Fitting a nanobody to a Nocardia resolvase/invertase-type protein

An arginine on a β-strand is the landmark of this site, offering a binder both a charged side chain and a backbone to pair with. It belongs to the target, a resolvase/invertase-type recombinase catalytic domain-containing protein from Nocardia. All structures and binding changes here come from computation, and none has been measured.

Target sequence: MTRPYMAPRPLGSSLPKAVGYLRLELSGSAWEREELALLELAGQHRYDLVKTLRIGPQVWEPVSRLLIVVRRMGAEAVVTPTLDHVGAPEEVQRVCHLIVGSPGLILPRLNSFGGGR

Starting nanobody: QVQLQESGGGLVQAGGSLRLSCAASGGTFSLEIMGWFRQAPGKEREFVAASTRSSGSTYYADSVRGRFTISRDNAKNTVYLEMNSLKPEDTAVYYCAASDVVTFPVGAEEDYDFWGQGTQVTVSS

This is the structural model for those sequences.
Amino acid sequence: MTRPYMAPRPLGSSLPKAVGYLRLELSGSAWEREELALLELAGQHRYDLVKTLRIGPQVWEPVSRLLIVVRRMGAEAVVTPTLDHVGAPEEVQRVCHLIVGSPGLILPRLNSFGGGR
Amino acid sequence: QVQLQESGGGLVQAGGSLRLSCAASGGTFSLEIMGWFRQAPGKEREFVAASTRSSGSTYYADSVRGRFTISRDNAKNTVYLEMNSLKPEDTAVYYCAASDVVTFPVGAEEDYDFWGQGTQVTVSS
């Protein structure tokens, strides 16, 4: 019934944090496999996947909610299966990196340090 | 910092009723889901019930469906658990739990970011 989250992490806690993000209406029956794939994806990019959000279609403004979690956790990246889950990737990129499993993409944080020239 | 404070626990006879309350404070702008877990001695913590802020949807563990009712006052950021027809197997520490985001399945404790300290419910036969 309850799935244990993030049981073992052999790497130390010094890795930057990531949050996983799934829209269940897109994942369908594959959501468990996709969640495991996000754990692997974060590890491949040397992130500590600290939480995965599995969002139902009834959740209002899901990306805004995701970004609340990202900021609260101090995460530097979001990992997601495809761009379709996030919609407008720029909303995520204004806050952190966006790592996409298929096609394998890293969309970097926009204006990370904001220094004007 | 979100803080959850439970109240309403105590000792009650089998067949009796209790009402638990959990008030959220400290940065509670949008706690989208609030609910209850319980842990009996020597057992794993298990889901009891939860309610969502925006839709008012309610979710119950099978073991309490029909006997427990969850309700929520969004203005006070408070969730209530009305427990009726209590049985000795309902004896446990009841924990309030919350998150900014509903994630599924609802009963997965790892998806709740904020936790209360727990309140003891003891049902004597």
């Amino acid at each position: 019934m309850t799935r244990p989250y993030m049981a073992p992490r052999p790497l130390g806690s010094s890795l930057p944090k990531a949050v996983g993000y799934l829209r269940l209406e897109l994942s369908g029956s594959a959501w468990e496999r996709e969640e495991l794939a996000l754990l692997e994806l974060a590890g491949q990019h040397r992130y500590d996947l600290v939480k995965t959000l599995r969002i139902g279609p009834q959740v209002w403004e899901p990306v805004s909610r995701l970004l609340i979690v990202v900021r609260r956790m101090g995460a530097e990246a979001v990992v997601t299966p495809t761009l379709d889950h996030v919609g407008a990737p720029e909303e995520v990129q204004r806050v952190c990196h966006l790592i996409v499993g298929s096609p394998g993409l890293i969309l970097p944080r926009l204006n990370s340090f904001g220094g004007g020239r | 910092q979100v803080q959850l404070q439970e109240s309403g626990g105590g000792l009650v006879q089998a067949g009796g009723s209790l009402r638990l309350s959990c008030a959220a404070s400290g940065g509670t702008f949008s706690l989208e889901i609030m609910g209850w877990f319980r842990q009996a001695p020597g057992k794993e913590r298990e889901f009891v019930a939860a309610s969502t802020r925006s839709s008012g949807s309610t979710y119950y563990a099978d073991s309490v469906r029909g006997r427990f009712t969850i309700s929520r006052d969004n203005a006070k950021n408070t969730v209530y658990l009305e427990m009726n027809s209590l049985k000795p197997e309902d004896t446990a520490v009841y924990y309030c739990a919350a998150s900014d985001v509903v994630t599924f399945p609802v009963g997965a404790e790892e998806d709740y970011d904020f936790w209360g300290q727990g309140t003891q419910v003891t049902v004597s036969s």

Numbering runs sequentially along each chain, not by an antibody scheme. The nanobody works mainly through CDR3. Its Thr103, Phe104 and Asp111 engage that arginine, target Arg54, while its Val101 rests against target Leu53, Ile55 and Arg65. Each trial is made on the baseline, meaning the best design so far.

Q: In trial 1, what does Thr103Asp + Phe104Tyr do to complex formation?

A: Complex formation is predicted to be disfavoured. In the baseline, binder Thr103 hydrogen-bonds to the backbone of target Arg54. Binder Phe104 pairs with the same backbone and lies against target Leu24, Gly56 and Gln58. The variant cannot be placed reliably, so its contacts are unknown, and neither substitution can be blamed alone.

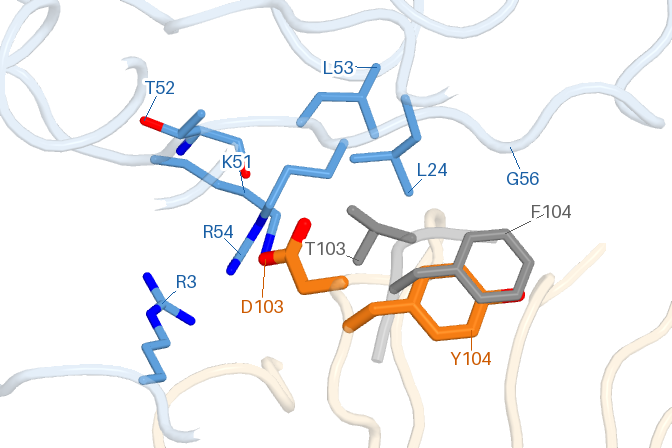
Thr103Asp + Phe104Tyr near target Leu24, Arg54 and Gly56, with old side chains gray, new ones orange and target residues blue. The close-ups each come from a single predicted structure, whose polar contacts are dashed; a bond that most other predictions lack is treated as absent in the text.

Q: In trial 2, which way does affinity move with Thr103Ser?

A: Downward, by prediction. Serine keeps a hydroxyl but lacks threonine's methyl group, which may help this baseline sit against target Arg54. Without a dependable model of the new complex, that remains a guess.

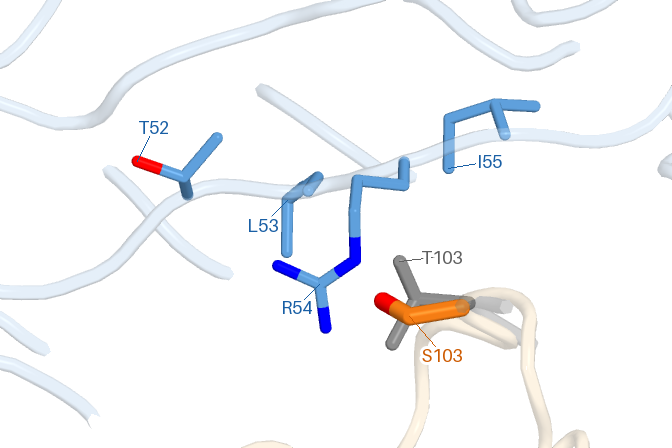
Thr103Ser, laid onto the earlier pose, beside target Leu53, Arg54 and Ile55.

Q: Would Pro105Asp + Glu110Phe, in trial 3, be expected to raise or lower binding?

A: Lower it, most likely. Binder Pro105 leans on target Trp31, and binder Glu110 grazes target Lys51. Aspartate is plausibly a poor partner for an aromatic ring, and phenylalanine removes a negative charge near a lysine. The new arrangement is uncertain, and either substitution could be responsible.

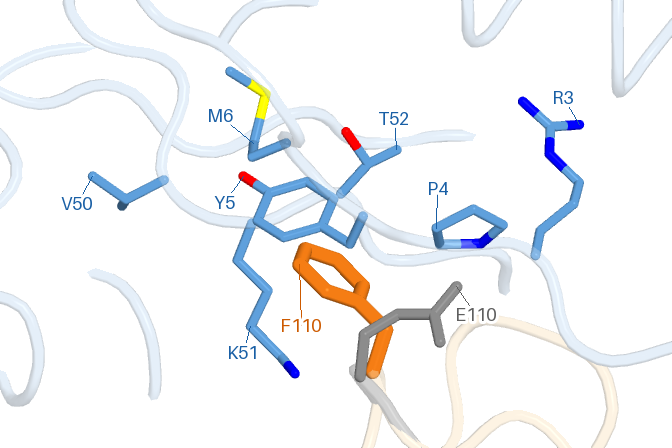
Glu110Phe, laid onto the earlier pose, near target Arg3, Tyr5 and Lys51.

Q: In your opinion, does Thr103Trp + Glu110Gln push affinity up or down in trial 4?

A: Down, as modelled, and no trustworthy pose emerges. Tryptophan removes the hydroxyl at binder position 103 and may crowd the target strand, while glutamine neutralises position 110. Their effects cannot be separated.

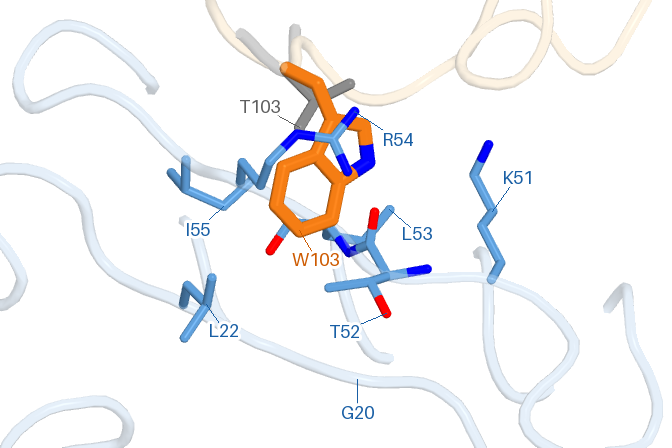
Thr103Trp, laid onto the earlier pose, near target Leu22, Leu53 and Arg54.

Q: Would dropping trial 5, Gly107Arg, from the panel mean missing a better binder?

A: No, predicted binding declines. Gly107 in CDR3 has no lasting contact with the target and the variant's placement is unresolved, so contacts do not explain this. The loop may need glycine's flexibility, or added positive charge may suit this basic surface poorly.

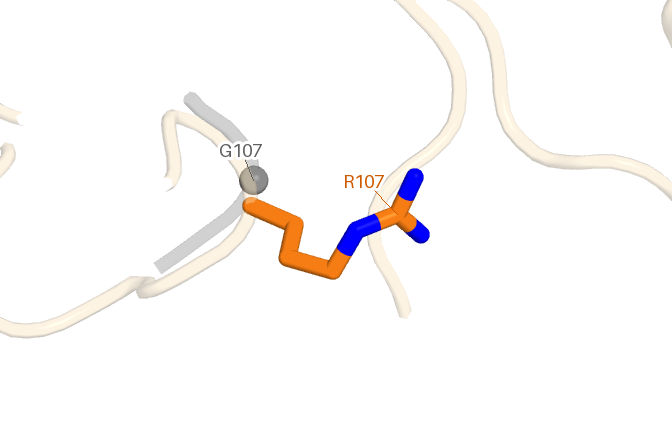
Gly107Arg, with no target residue close enough to be drawn.

Q: Frankly, is Glu110Gly in trial 6 good or bad news for binding?

A: Bad news: binding is expected to suffer. Binder Glu110 only brushes target Lys51, yet replacing it alone is enough to hurt. Lost charge attraction or a looser loop could account for that, though there is no reliable structure to check.

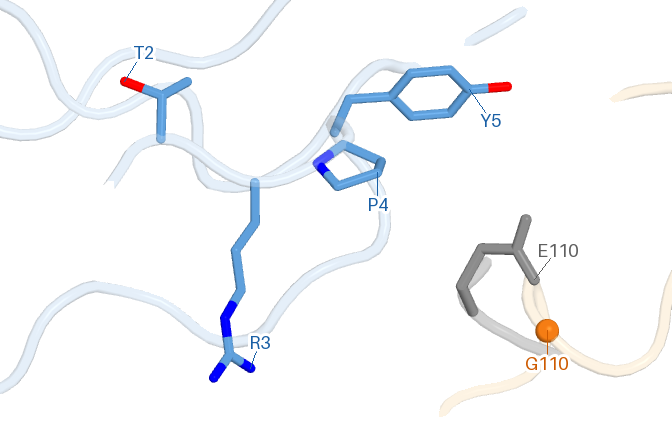
Glu110Gly near target Thr2, Arg3, Pro4 and Tyr5.

Q: How does Val102Ile + Pro105Val affect complex formation in trial 7?

A: It is predicted to be disfavoured, leaving the starting design as the baseline. Binder Val102 makes glancing contact with target Arg54, Ile55 and Val59, and the variant's contacts are undetermined. As in trial 3, losing proline may cost loop rigidity or the fit against target Trp31, but neither trial isolates it.

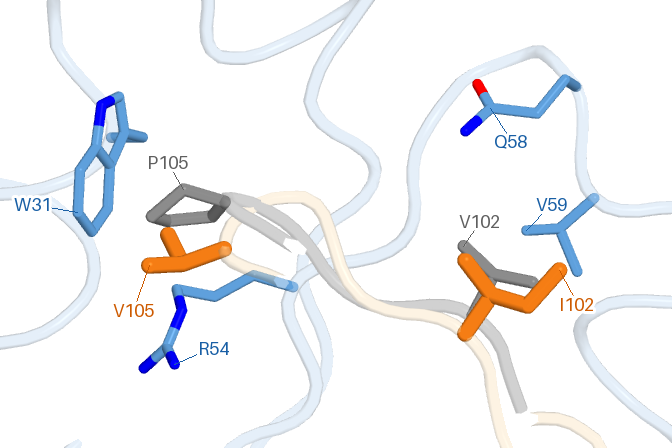
Val102Ile + Pro105Val near target Trp31, Arg54, Gln58 and Val59.

Q: In trial 8, which direction does affinity take with Glu32Asp?

A: Upward, by prediction, and Asp32 joins the baseline. Glu32 in CDR1 forms a salt bridge with target Arg65, whereas the shorter aspartate only skims target Val59 and Arg65. Giving up a salt bridge does not explain a gain. The pose also shifts, so perhaps the shorter side chain lets the nanobody settle more comfortably.

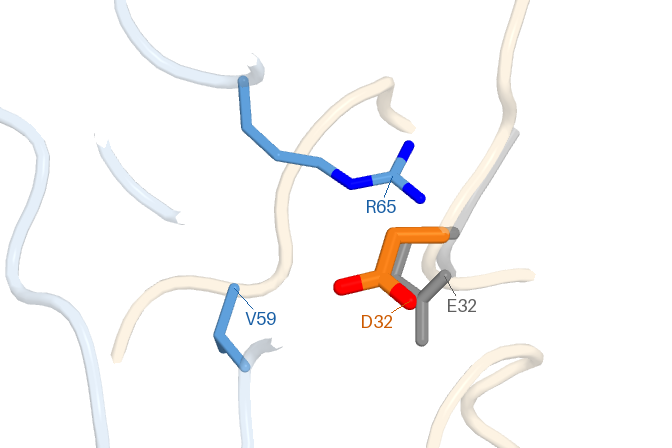
Glu32Asp beside target Val59 and Arg65.

Q: Relative to this baseline, should Asp100Glu in trial 9 raise or lower binding?

A: Raise it, by a large predicted margin, and Glu100 is carried forward. Asp100 in CDR3 already touches Ile68 and forms a salt bridge with Arg72 on a target helix. Glutamate keeps both contacts, adds packing against target Val69 and Arg72, and gains a backbone hydrogen bond with target Arg65. Binder Asp113 also comes to rest against Arg72. The extra methylene probably lets the side chain lie along the helix while its charge still reaches the arginine.

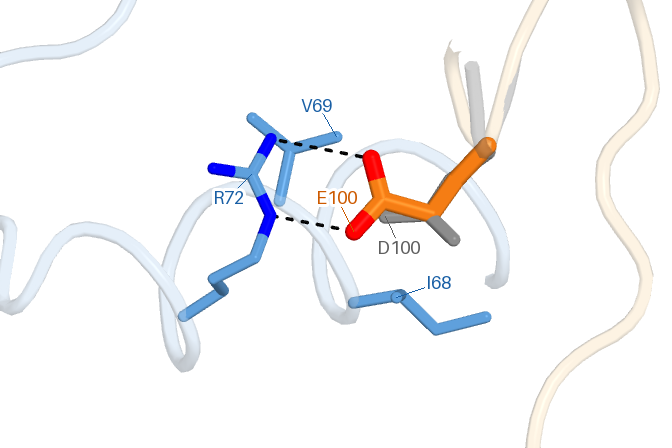
Asp100Glu beside target Ile68, Val69 and Arg72.

Q: What is your view of trial 10: does Phe29Leu push affinity up or down?

A: Neither direction, the prediction suggests, so Phe29 stays. In the baseline this CDR1 ring touches target Ile68, which leucine does not steadily reach. Also lost are binder Ser55's contact with target Gln58, binder Glu100's hydrogen bond with target Arg65, and binder Glu110's salt bridge with target Arg3. These contacts appear dispensable here.

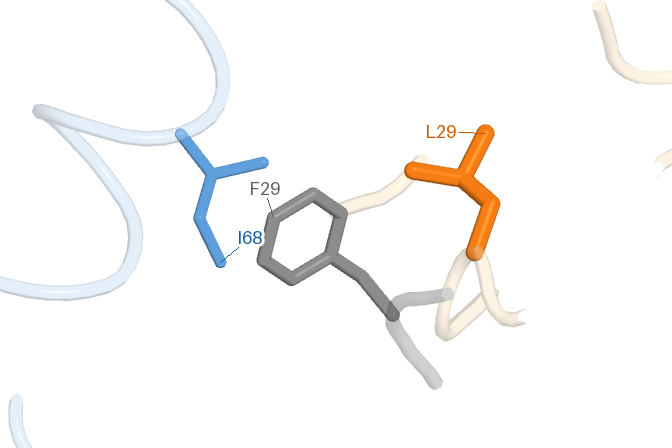
Phe29Leu beside target Ile68.

Q: If trial 11, Phe104Tyr, were left off the panel, would a better binder be missed?

A: No, it is predicted to bind about the same, and the baseline stands. Tyrosine preserves the backbone bonds to target Arg54 and the packing against Leu24 and Gly56. It also touches and hydrogen-bonds to target Gln58, while binder Glu110 loses its bridge to target Arg3. The new bond may merely replace one with water.

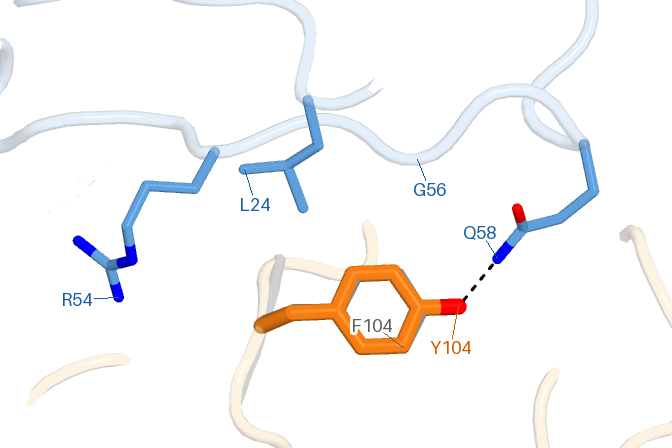
Phe104Tyr among target Leu24, Arg54, Gly56 and Gln58.

Q: Plainly put, what sort of news is Asp111Ser in trial 12?

A: Bad news: modelled binding falls. Asp111 in CDR3 has a salt bridge with target Arg54 and a backbone hydrogen bond with target Lys51, and serine scarcely reaches either residue. Binder Thr103 and Glu110 gain contacts on the target strand while binder Phe29 and Ser55 lose theirs elsewhere, but the missing charge is the likeliest cause.

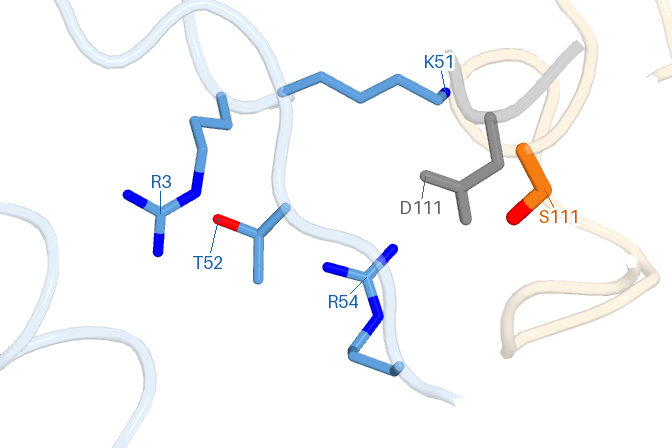
Asp111Ser near target Arg3, Lys51 and Arg54.

Q: What do you predict for complex formation with Asp111Gln in trial 13?

A: It is predicted to be disfavoured. Glutamine retains the backbone bond with target Lys51 but forms no salt bridge with target Arg54. Other contacts change too, including losses at binder Phe29, Ser55 and Glu110. Those same losses are tolerated in trial 10, which again points to the charge at position 111.

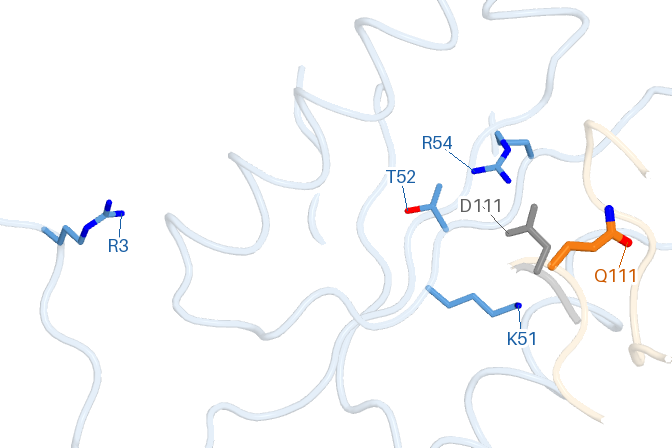
Asp111Gln near target Arg3, Lys51 and Arg54.

Q: Where does affinity go with Asp111His in trial 14?

A: Sharply downward, as computed, so Asp111 stays. Histidine hydrogen-bonds to target Arg54, but both the salt bridge and this position's backbone bond with target Lys51 disappear. All three replacements remove the negative charge, and accommodating a bulky ring may add to the cost here.

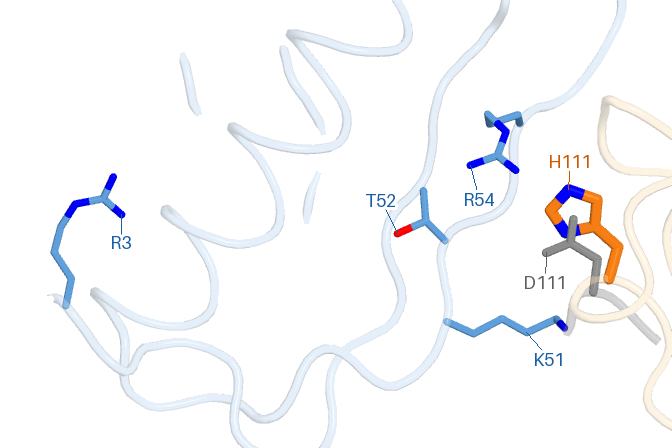
Asp111His near target Arg3, Lys51 and Arg54.

Q: Would Thr103Ser + Phe104Leu, in trial 15, be expected to raise or lower binding?

A: Raise it, according to the prediction, and both substitutions are kept. Ser103 retains the hydrogen bond to the backbone of target Arg54 and packs against that residue, as Thr103 in this baseline does not. Leu104 keeps the backbone bonds to Arg54 and the contact with target Leu24 but leaves Gly56, and binder Phe29 leaves target Ile68. Smaller side chains may fit the strand more closely. Thr103Ser alone fares worse in trial 2, so its effect may depend on Leu104 or on the substitutions adopted since, and neither member of the pair can take the credit.

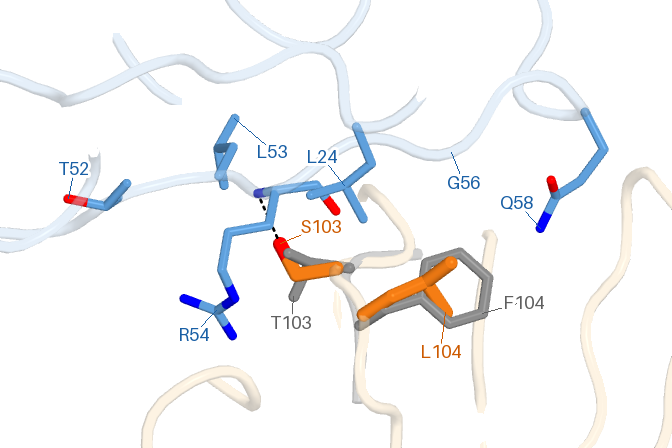
Thr103Ser + Phe104Leu near target Leu24, Arg54 and Gly56.

The best design overall carries Glu32Asp + Asp100Glu + Thr103Ser + Phe104Leu. It is predicted to bind far better than the start, and its interface is modelled with confidence.

Final nanobody: QVQLQESGGGLVQAGGSLRLSCAASGGTFSLDIMGWFRQAPGKEREFVAASTRSSGSTYYADSVRGRFTISRDNAKNTVYLEMNSLKPEDTAVYYCAASEVVSLPVGAEEDYDFWGQGTQVTVSS

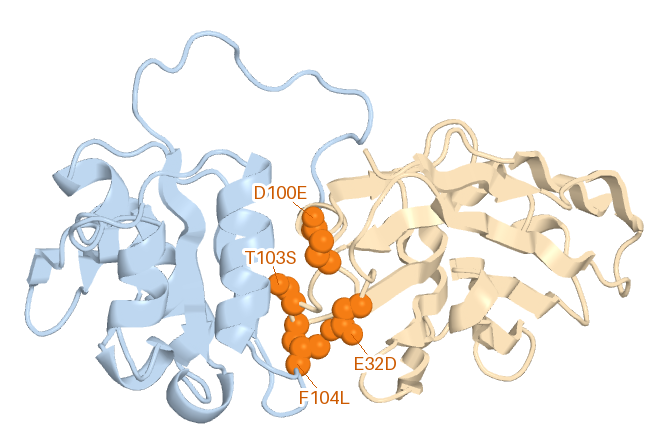
The whole final complex, with the target pale blue, the binder pale orange and side chains that differ from the start as orange spheres.

The predictions favour a binder that meets this target's basic residues with well-placed acids. Position 100 does much better with glutamate than aspartate against target Ile68, Val69 and Arg72. Binder Asp111 pairs with target Arg54, and binder Asp113 with target Lys51 and Arg72. Longer is not always preferred, since position 32, beside target Arg65, favours aspartate.

Along the target strand, the favoured binder has a small hydroxyl side chain at 103 and backbone pairing at 104, whose hydrophobic side chain covers target Leu24. Serine with leucine is the best combination tried. Binder Pro105 packs against target Trp31, and binder Val101 and Phe114, both untested, add further nonpolar contact. The predictions argue against neutralising Asp111 or placing arginine at 107 or glycine at 110. Less firmly, because the evidence comes from paired substitutions, they also discourage replacing Pro105 or putting a bulky or acidic residue at 103.